# Shaping a nanobody interface against XTP/dITP diphosphohydrolase

The target is an archaeal XTP/dITP diphosphohydrolase.

Target sequence: MEVLLITGNPEKVEAAEKAFEKTEINVKQLDDDHPEIQASNSLEVAKNRVKKAIRNHDNPVIREDHSLYLDAIPGFPGPYMSYFDDNLNAEKLVELLEDKKRTGYFEIATVIGFPDGKIKEYESKVPIKISKEVRGQEGNLEKVLMLEKSDKTFAETDSESRIELWNKNFREIAKELSK

Starting nanobody (VHH), numbered sequentially rather than by an antibody scheme: QVQLVESGGGLVQAGGSLRLSCAASGLTRRIFAFAWFRRAPGKEREFVAAIRRVSSKTYYADSVKGRFTISRDHAKNTVSLQMNSLRPEDTAVYYCAALRRYSYNLLDPPSDYDYWGQGTRVTVSA

The predicted pose of the binder on its target:
């Protein structure tokens, strides 16, 4: 079985590939340039995109969106994390959170759509904190994002070490597709 | 929005070693894999080696397997090609390239690669 994953993010592709590695399911990236709706949460964004995509494909289609929620700024940046990451440098985020809560979480919203029109939804959370210092070389927010129980930023660690934290929803999909 | 800059080319005698480096900058988190290609005089670009950005899985052309090693330094955001036991037939311009799209085995043709460096010349004398 071939499943299409709507993403331009290689980390999501690798996370899905890992979740499906002991199954008959093969992942193929679908990286097309479509407008996204404005929504208050990642589940609505993912659901809308999947509903549009299944009209043009004979394969199941998956979309996963991540939202970041910072405890010091409730509701923010939410589903607009990519825009936030592109437009606010890590140094400024560290400054903005000085003397404030540095805790937060990623909300991971995953939607699968089938050619018959059926839709299934999955949610999970990954607790994080914002470091007091910018550390590492790669990315922007990766230089200040830390897992809640870690003393290393994402940029200071191998992305492979975090794959299983991100792929919980894909593992649930793998169980359902494998029966 | 990704820039690739190769360095480390030069003249070396057969049996010698050389290490190429590719500095990547810009929006590199969108890159699925980095690769080295080479072009010998009068020939087309041929695949040499590739490495996935996230998992660091590596892939080699049969002609270089066991002699060349591709690696990535996460901290410096660089991709390296360690070339050992060099032969005159390894003489080529070596290009660093980057692929955005998923590829199971990285056997994609050069035309599928999204970003290219300017190349660095390697000459292996007899």
């Amino acid at each position: 079985m071939e499943v299409l994953l709507i993403t331009g993010n290689p980390e999501k592709v690798e996370a899905a590939e890992k979740a499906f590695e002991k199954t008959e399911i093969n992942v193929k990236q679908l990286d097309d340039d479509h407008p996204e709706i404005q929504a208050s949460n990642s589940l609505e964004v993912a659901k809308n995109r999947v509903k549009k995509a299944i009209r043009n494909h004979d394969n199941p289609v998956i979309r996963e969106d991540h939202s970041l929620y910072l405890d010091a700024i409730p509701g923010f940046p939410g589903p607009y994390m990519s825009y936030f990451d592109d437009n606010l440098n890590a140094e400024k985020l560290v400054e903005l959170l000085e003397d404030k809560k540095r805790t937060g979480y990623f909300e991971i919203a995953t939607v699968i759509g089938f050619p018959d029109g059926k839709i299934k939804e999955y949610e999970s959370k990954v607790p994080i904190k914002i470091s007091k210092e910018v550390r590492g070389q790669e990315g922007n927010l990766e230089k200040v994002l830390m897992l809640e129980k870690s003393d290393k930023t994402f940029a200071e660690t191998d992305s492979e070490s975090r794959i299983e934290l991100w792929n919980k929803n894909f593992r649930e999909i793998a169980k359902e597709l494998s029966k | 929005q990704v820039q690739l800059v190769e360095s480390g080319g030069g003249l070396v005698q057969a049996g010698g070693s050389l290490r190429l480096s590719c500095a990547a900058s810009g929006l590199t988190r969108r890159i699925f894999a980095f690769a080295w290609f080479r072009r010998a005089p009068g020939k087309e670009r041929e695949f040499v080696a590739a490495i996935r950005r996230v998992s660091s899985k590596t892939y080699y052309a049969d002609s270089v397997k066991g002699r060349f090693t591709i690696s990535r330094d996460h901290a410096k955001n660089t991709v390296s090609l360690q070339m050992n036991s060099l032969r005159p037939e390894d003489t080529a311009v070596y290009y660093c390239a980057a692929l955005r799209r998923y590829s199971y085995n990285l056997l994609d043709p050069p035309s599928d690669y999204d970003y290219w460096g300017q190349g660095t010349r390697v000459t292996v004398s007899a």

Every structure and binding effect described here is a computer prediction, not a measurement.

## CDR3 and the target's strand

What does Y104→G, in CDR3, do to the starting nanobody? Predicted affinity is higher. The start cannot be placed reliably on the target, whereas this design settles into a pose with G104 just grazing V27 on a target strand. Glycine offers almost no contact surface, so the benefit probably comes from removing an obstructing ring or letting the loop bend differently. This design becomes the parent.

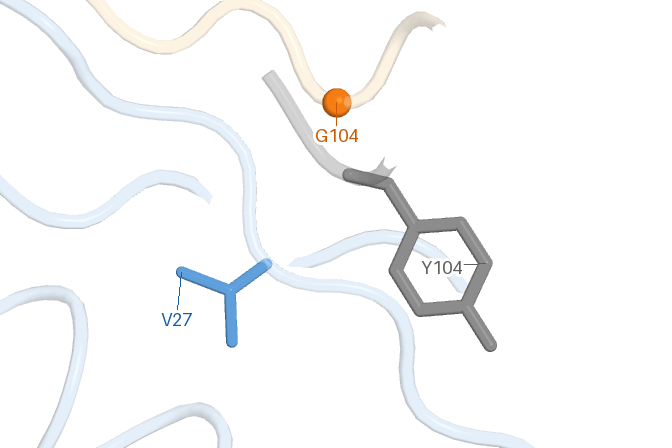
Y104→G beside target V27, with the old binder laid onto the new pose; in close-ups the old side chain is gray, the new one orange and target residues blue. Throughout, dashed lines are the polar contacts of just the one model drawn; the text counts only contacts that most of the models share.

How does its neighbour respond to S103→W? The modelled interface deteriorates sharply. Serine only brushes target K28, and with tryptophan no dependable pose emerges. There is little contact to lose here, which suggests that the large, rigid indole is hard to fit against the strand. The parent keeps its serine.

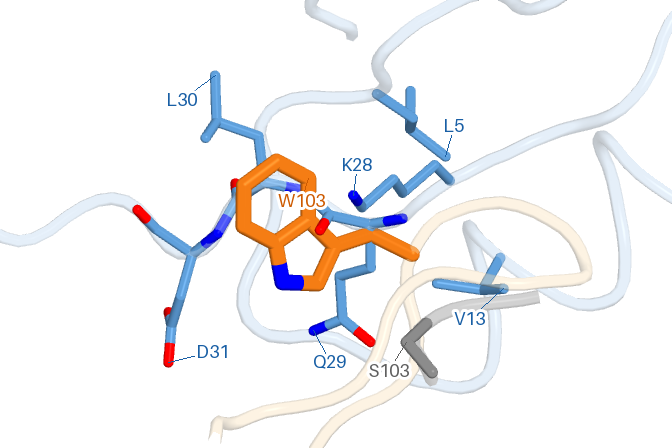
S103→W laid onto the parent's pose, near target V13, K28, Q29 and D31.

What if two binder arginines change together, in R29→Q/R101→H? The predicted effect is negative. In the parent, R29 in CDR1 forms salt bridges with target D85 and E142, while R101 in CDR3 rests against target Q29. The new design has no convincing placement and is set aside. Losing positive charge near acidic residues may matter, but the two substitutions cannot be judged separately.

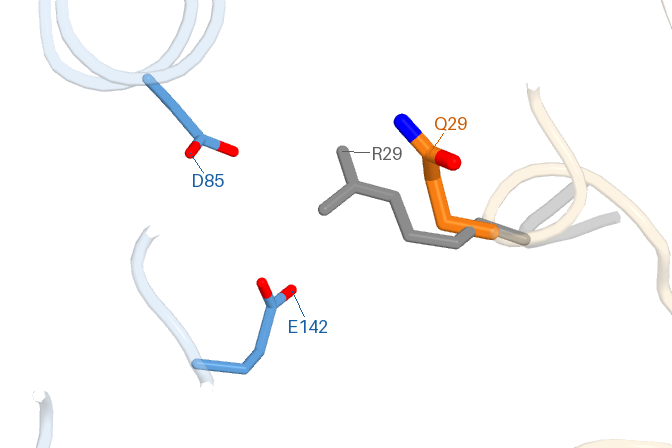
R29→Q with target D85 and E142.

## CDR1, CDR2 and the target's helix

What follows from putting a charge into CDR1 with I31→K? A large predicted loss. I31 makes only glancing contact with P10 on a target helix, yet the lysine design finds no reliable pose. So slight a contact does not explain the result, though the hydrophobic isoleucine might help hold its own loop in shape. I31 stays.

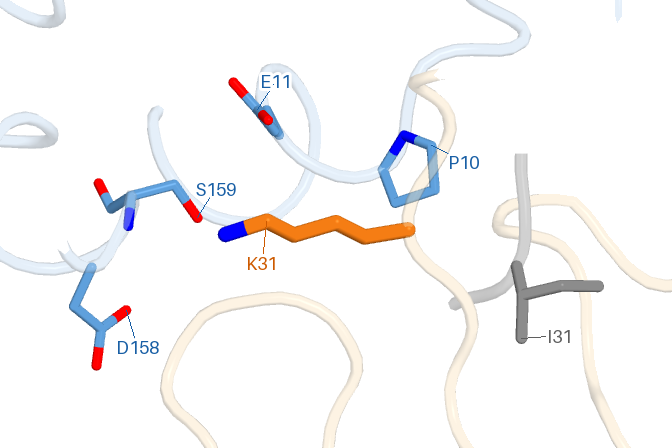
I31→K laid onto the parent's pose, with target P10, E11, D158 and S159.

In CDR2, how does R52→N fare? It is predicted to impair binding severely. R52 forms salt bridges with target E14 and E17, about one helical turn apart, and with asparagine the binder's position becomes uncertain. Arginine's long chain and broad, positive tip can reach both carboxylates, a job that a short, neutral amide presumably cannot do. The arginine is retained.

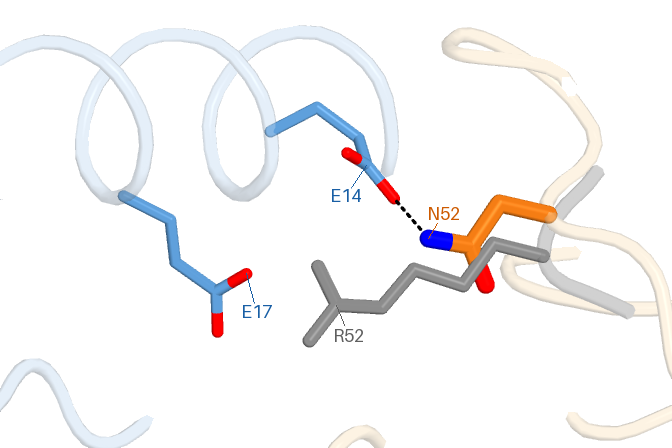
R52→N with target E14 and E17.

Does one added hydroxyl matter, as in the CDR1 substitution F32→Y? Yes, predicted affinity is far lower. F32 lies against target P10, V13 and E14, while the tyrosine design yields no trustworthy complex. Proline and valine offer a nonpolar surface, where a hydroxyl may lack either room or a hydrogen-bond partner. The parent is unchanged.

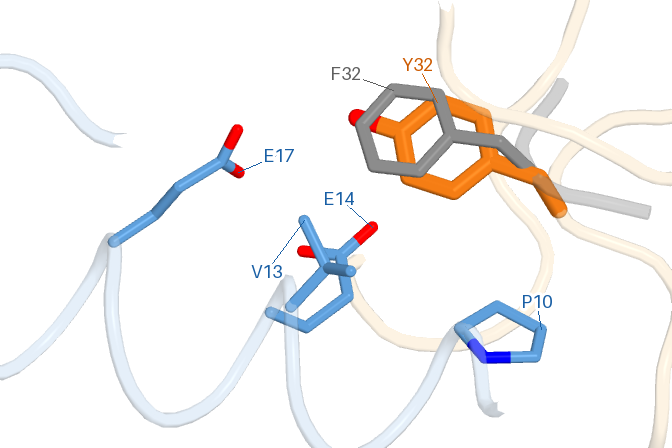
F32→Y with target P10, V13, E14 and E17.

What about F32→E/G104→Q, which alters both CDR1 and CDR3? The predicted effect is strongly negative. The parent's ring packing on the helix and light touch on target V27 give way to an unresolved pose. Glutamate would bring negative charge near target E14, and glutamine restores bulk at binder position 104. Either or both could be responsible, and neither is kept.

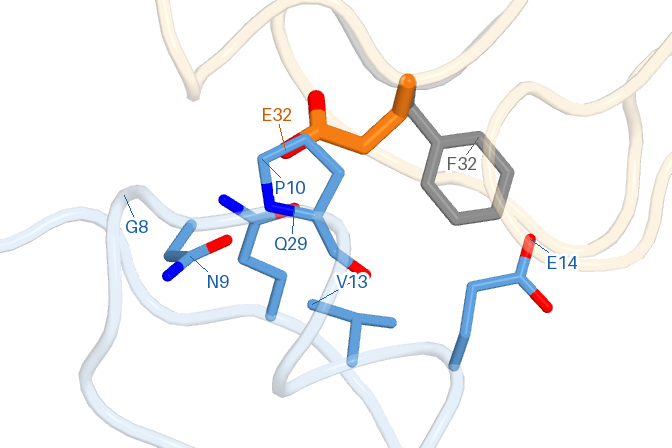
F32→E laid onto the parent's pose, with target P10, V13, E14 and Q29 among the residues drawn.

How does a more hydrophobic CDR2, made by R52→Y/S55→L, compare with the parent? Its modelled interface deteriorates greatly. In the parent, S55 hydrogen-bonds to target E14, alongside the salt bridges from R52 to E14 and E17. Tyrosine has no positive charge and leucine no hydroxyl, so the pair probably suits this acidic face poorly, although their shares of the loss are unknown. The design has no settled pose and is dropped.

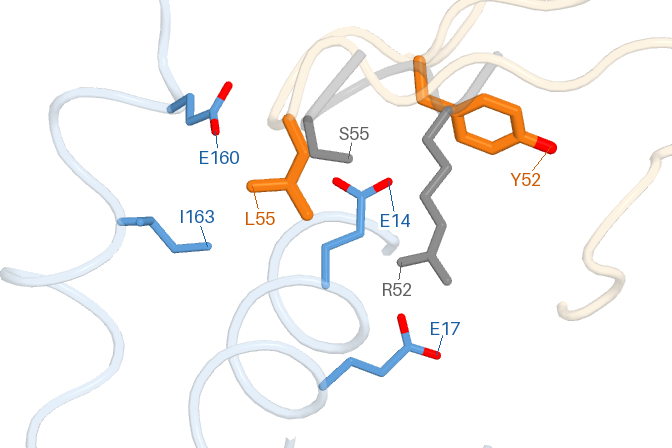
R52→Y/S55→L with target E14, E17, E160 and I163.

## Along CDR3

What happens when R101→L trades a charge for a branched hydrocarbon? The result is a predicted gain. R101 packs against target Q29, whereas L101 lies against both Q29 and D31. Even polar residues have carbon atoms to pack on, and the compact leucine may fit them more snugly. The gain comes although binder R29 loses its salt bridge to target E142. The new parent carries R101→L/Y104→G.

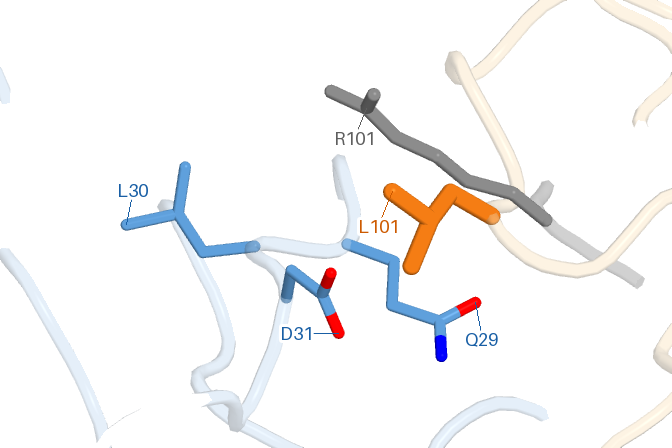
R101→L with target Q29, L30 and D31.

Does an amide in place of a hydroxyl, S103→N, make a difference? Predicted affinity is about the same. Asparagine skims target K28 just as serine does, so these small polar side chains seem interchangeable here. The parent continues with S103.

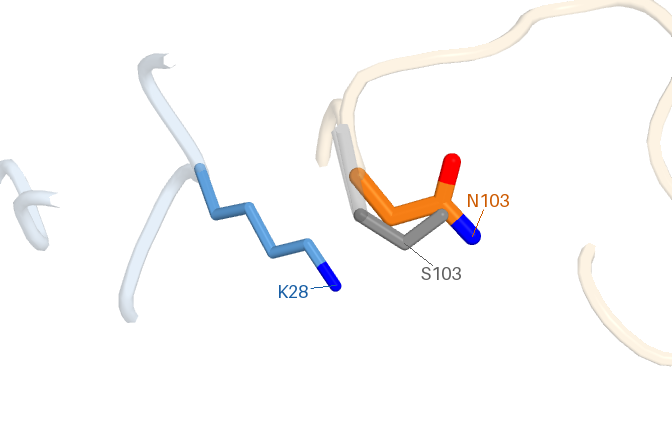
S103→N with target K28.

Farther along the loop, what is the effect of D112→I? The predicted effect is neutral. Neither aspartate nor isoleucine keeps up any contact with the target, which is probably why so large a change in chemistry counts for so little. The substitution is not carried forward.

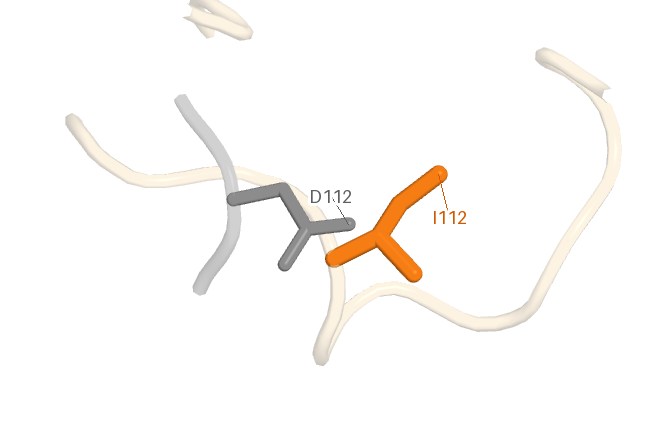
D112→I, with no target residue close enough to be drawn.

## CDR1 side chains around target P10

How does the helix receive a positive charge from F32→R? Predicted affinity is much lower. In the current parent, F32 sits on target P10 and V13, and with arginine the binder cannot be positioned with confidence. Although target E14 and E17 are nearby, this position appears to need a shape that covers the nonpolar patch more than it needs a complementary charge. F32 remains.

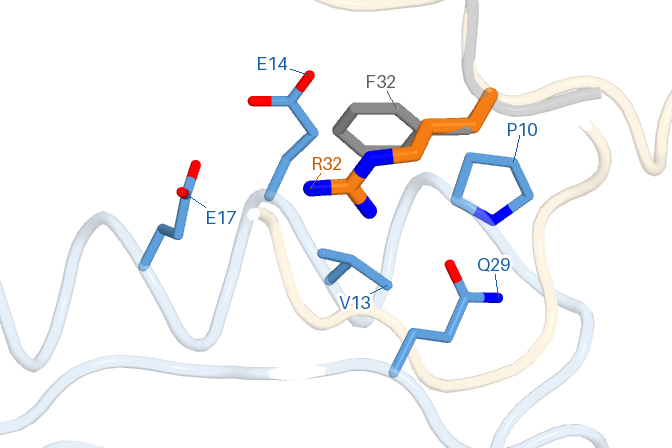
F32→R laid onto the parent's pose, with target P10, V13, E14, E17 and Q29.

And if the same loop gives up a charge, through R29→S? The modelled interface holds about level. In this parent, R29 only grazes target P10, D85 and D86, and serine retains the light touch on P10. With no salt bridge at stake in this background, shortening the side chain apparently costs little. The parent keeps R29.

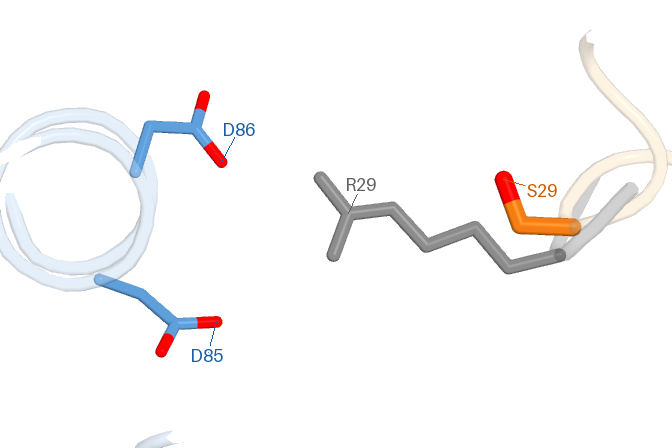
R29→S with target D85 and D86.

## Around target Q29

What does removing a CDR3 hydroxyl with Y102→F do? Predicted binding is essentially unchanged. Y102 packs against target V13 and E17, hydrogen-bonds to E17, and makes backbone hydrogen bonds with target Q29, including one between the two main chains. Phenylalanine preserves all of this except the hydrogen bond to E17. The ring and backbone therefore seem to matter more than the hydroxyl in linking helix and strand. Y102 stays in the parent.

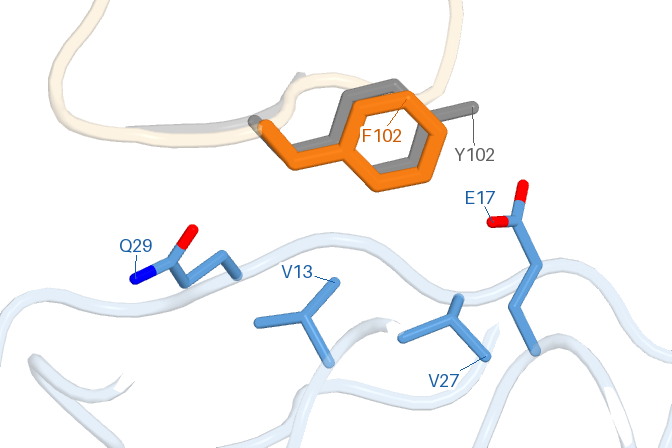
Y102→F with target V13, E17, V27 and Q29.

What comes of pairing CDR2 and CDR3 substitutions in R53→A/S103→Q? The modelled interface improves. R53 only brushes target P10, and alanine has no lasting contact. Where S103 skims target K28, the longer Q103 hydrogen-bonds to the backbone of target Q29.

Other contacts change too. Binder R29 gains a salt bridge with target D31, binder R30 packs against and hydrogen-bonds to target N9, and binder H74 loses its packing on target E138. Glutamine's reach is a plausible contributor, but the credit belongs to the pair, and both substitutions enter the parent.

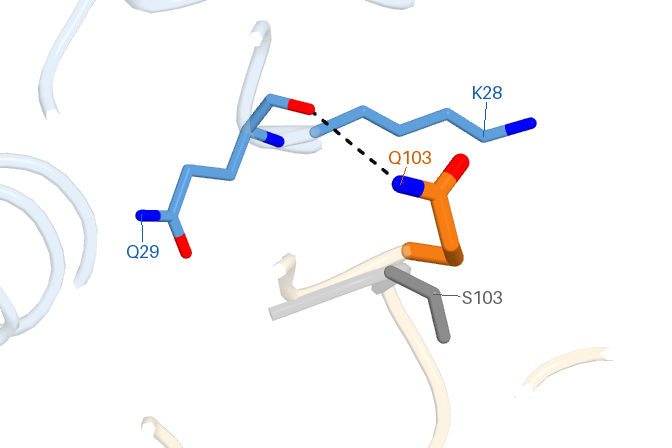
S103→Q with target K28 and Q29.

What if that amide is shortened by one carbon, with Q103→N? There is no appreciable predicted gain or loss. Asparagine gives up the hydrogen bond to the target Q29 backbone and merely grazes target K28. That bond alone is thus unlikely to explain the preceding gain, a reminder that a visible contact need not be an important one. The parent retains Q103.

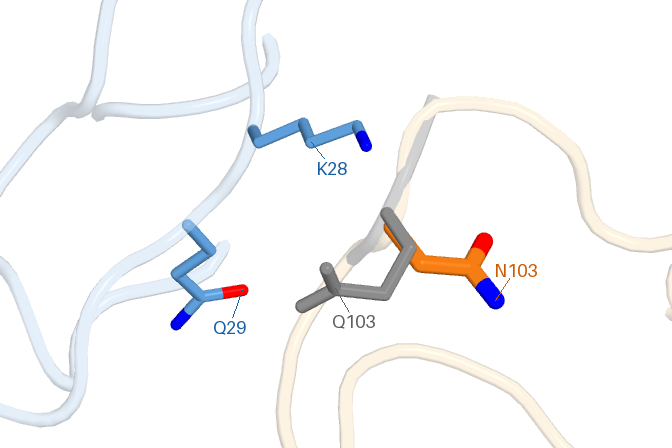
Q103→N with target K28 and Q29.

## The patch at target P10 and V13

What happens when F32→G removes a CDR1 side chain altogether? The predicted loss is large. Phenylalanine's packing on target P10 and V13 dwindles to faint contact with P10 and E14, and the binder shifts on the target. Binder R29 swaps its salt bridge from target D31 to D85, while binder R30 loses its hold on target N9. The ring seems to help seat the whole loop, and the parent keeps it.

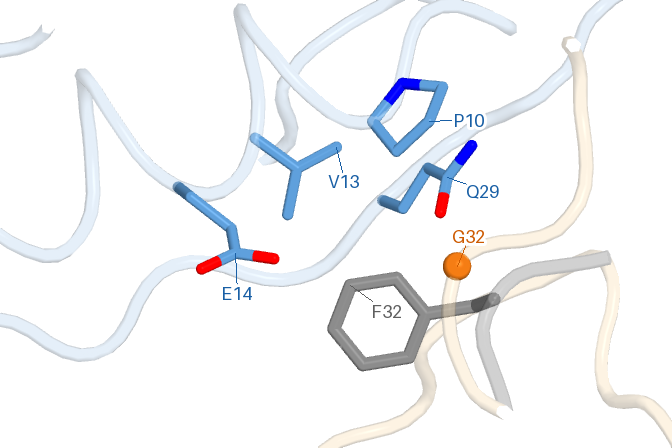
F32→G with target P10, V13, E14 and Q29.

How does a small, branched side chain do there, in F32→T? It is predicted to impair binding, though less severely than glycine. Threonine touches target P10, V13, E14 and Q29 only lightly. Binder R30 gains packing on target G8, and binder V54 and S55 gain backbone hydrogen bonds to target E14. However, R29 loses its bridge to target D31 and R30 its contacts with target N9. The new contacts apparently cannot make up for these losses and the missing ring, so the parent stands.

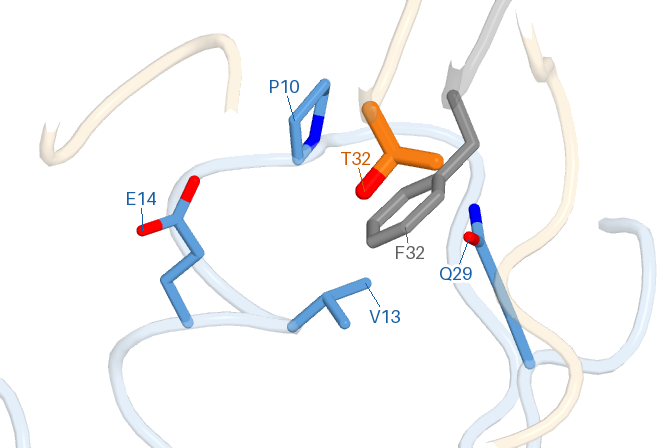
F32→T with target P10, V13, E14 and Q29.

## The whole interface

The best design overall carries R53→A/R101→L/S103→Q/Y104→G. Its predicted affinity is far higher than that of the start, although confidence in its modelled interface is only moderate.

Final sequence: QVQLVESGGGLVQAGGSLRLSCAASGLTRRIFAFAWFRRAPGKEREFVAAIRAVSSKTYYADSVKGRFTISRDHAKNTVSLQMNSLRPEDTAVYYCAALRLYQGNLLDPPSDYDYWGQGTRVTVSA

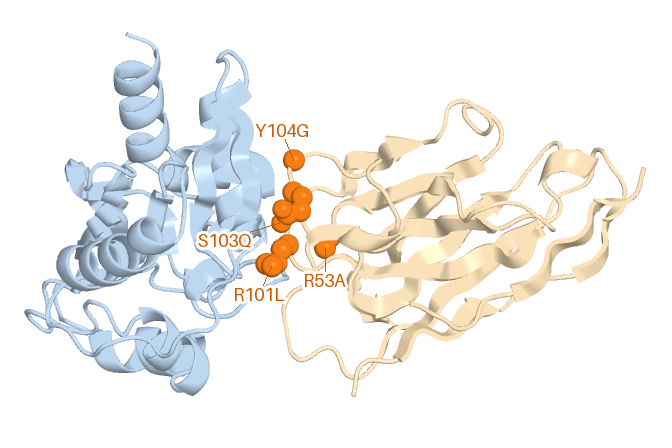
The whole final complex, with the target pale blue, the binder pale orange and side chains that differ from the start as orange spheres.

Against the target's helix, the predictions favor nonpolar packing next to complementary charge. Binder position 32 does best with phenylalanine on target P10 and V13, and position 52 with arginine bridging target E14 and E17. Beside them, binder S55 hydrogen-bonds to target E14, V54 packs on target P10 and E11, and R30 engages target N9 and P10, though none of these three is varied alone.

Along the target's strand, the predictions favor leucine at binder position 101 against target Q29 and D31, and glycine over tyrosine at 104. Either tyrosine or phenylalanine serves at 102, with its ring on the helix and its backbone paired with target Q29. Position 103 accepts a modest polar side chain, with glutamine favored as a pair with alanine at 53. Binder R29 and R100 form salt bridges with target D31, although serine is tolerated at 29 in an earlier parent.

The predictions argue against shrinking, charging or adding a hydroxyl to F32, giving up the arginine at 52, placing lysine at 31, and putting a bulky ring at 103 or 104.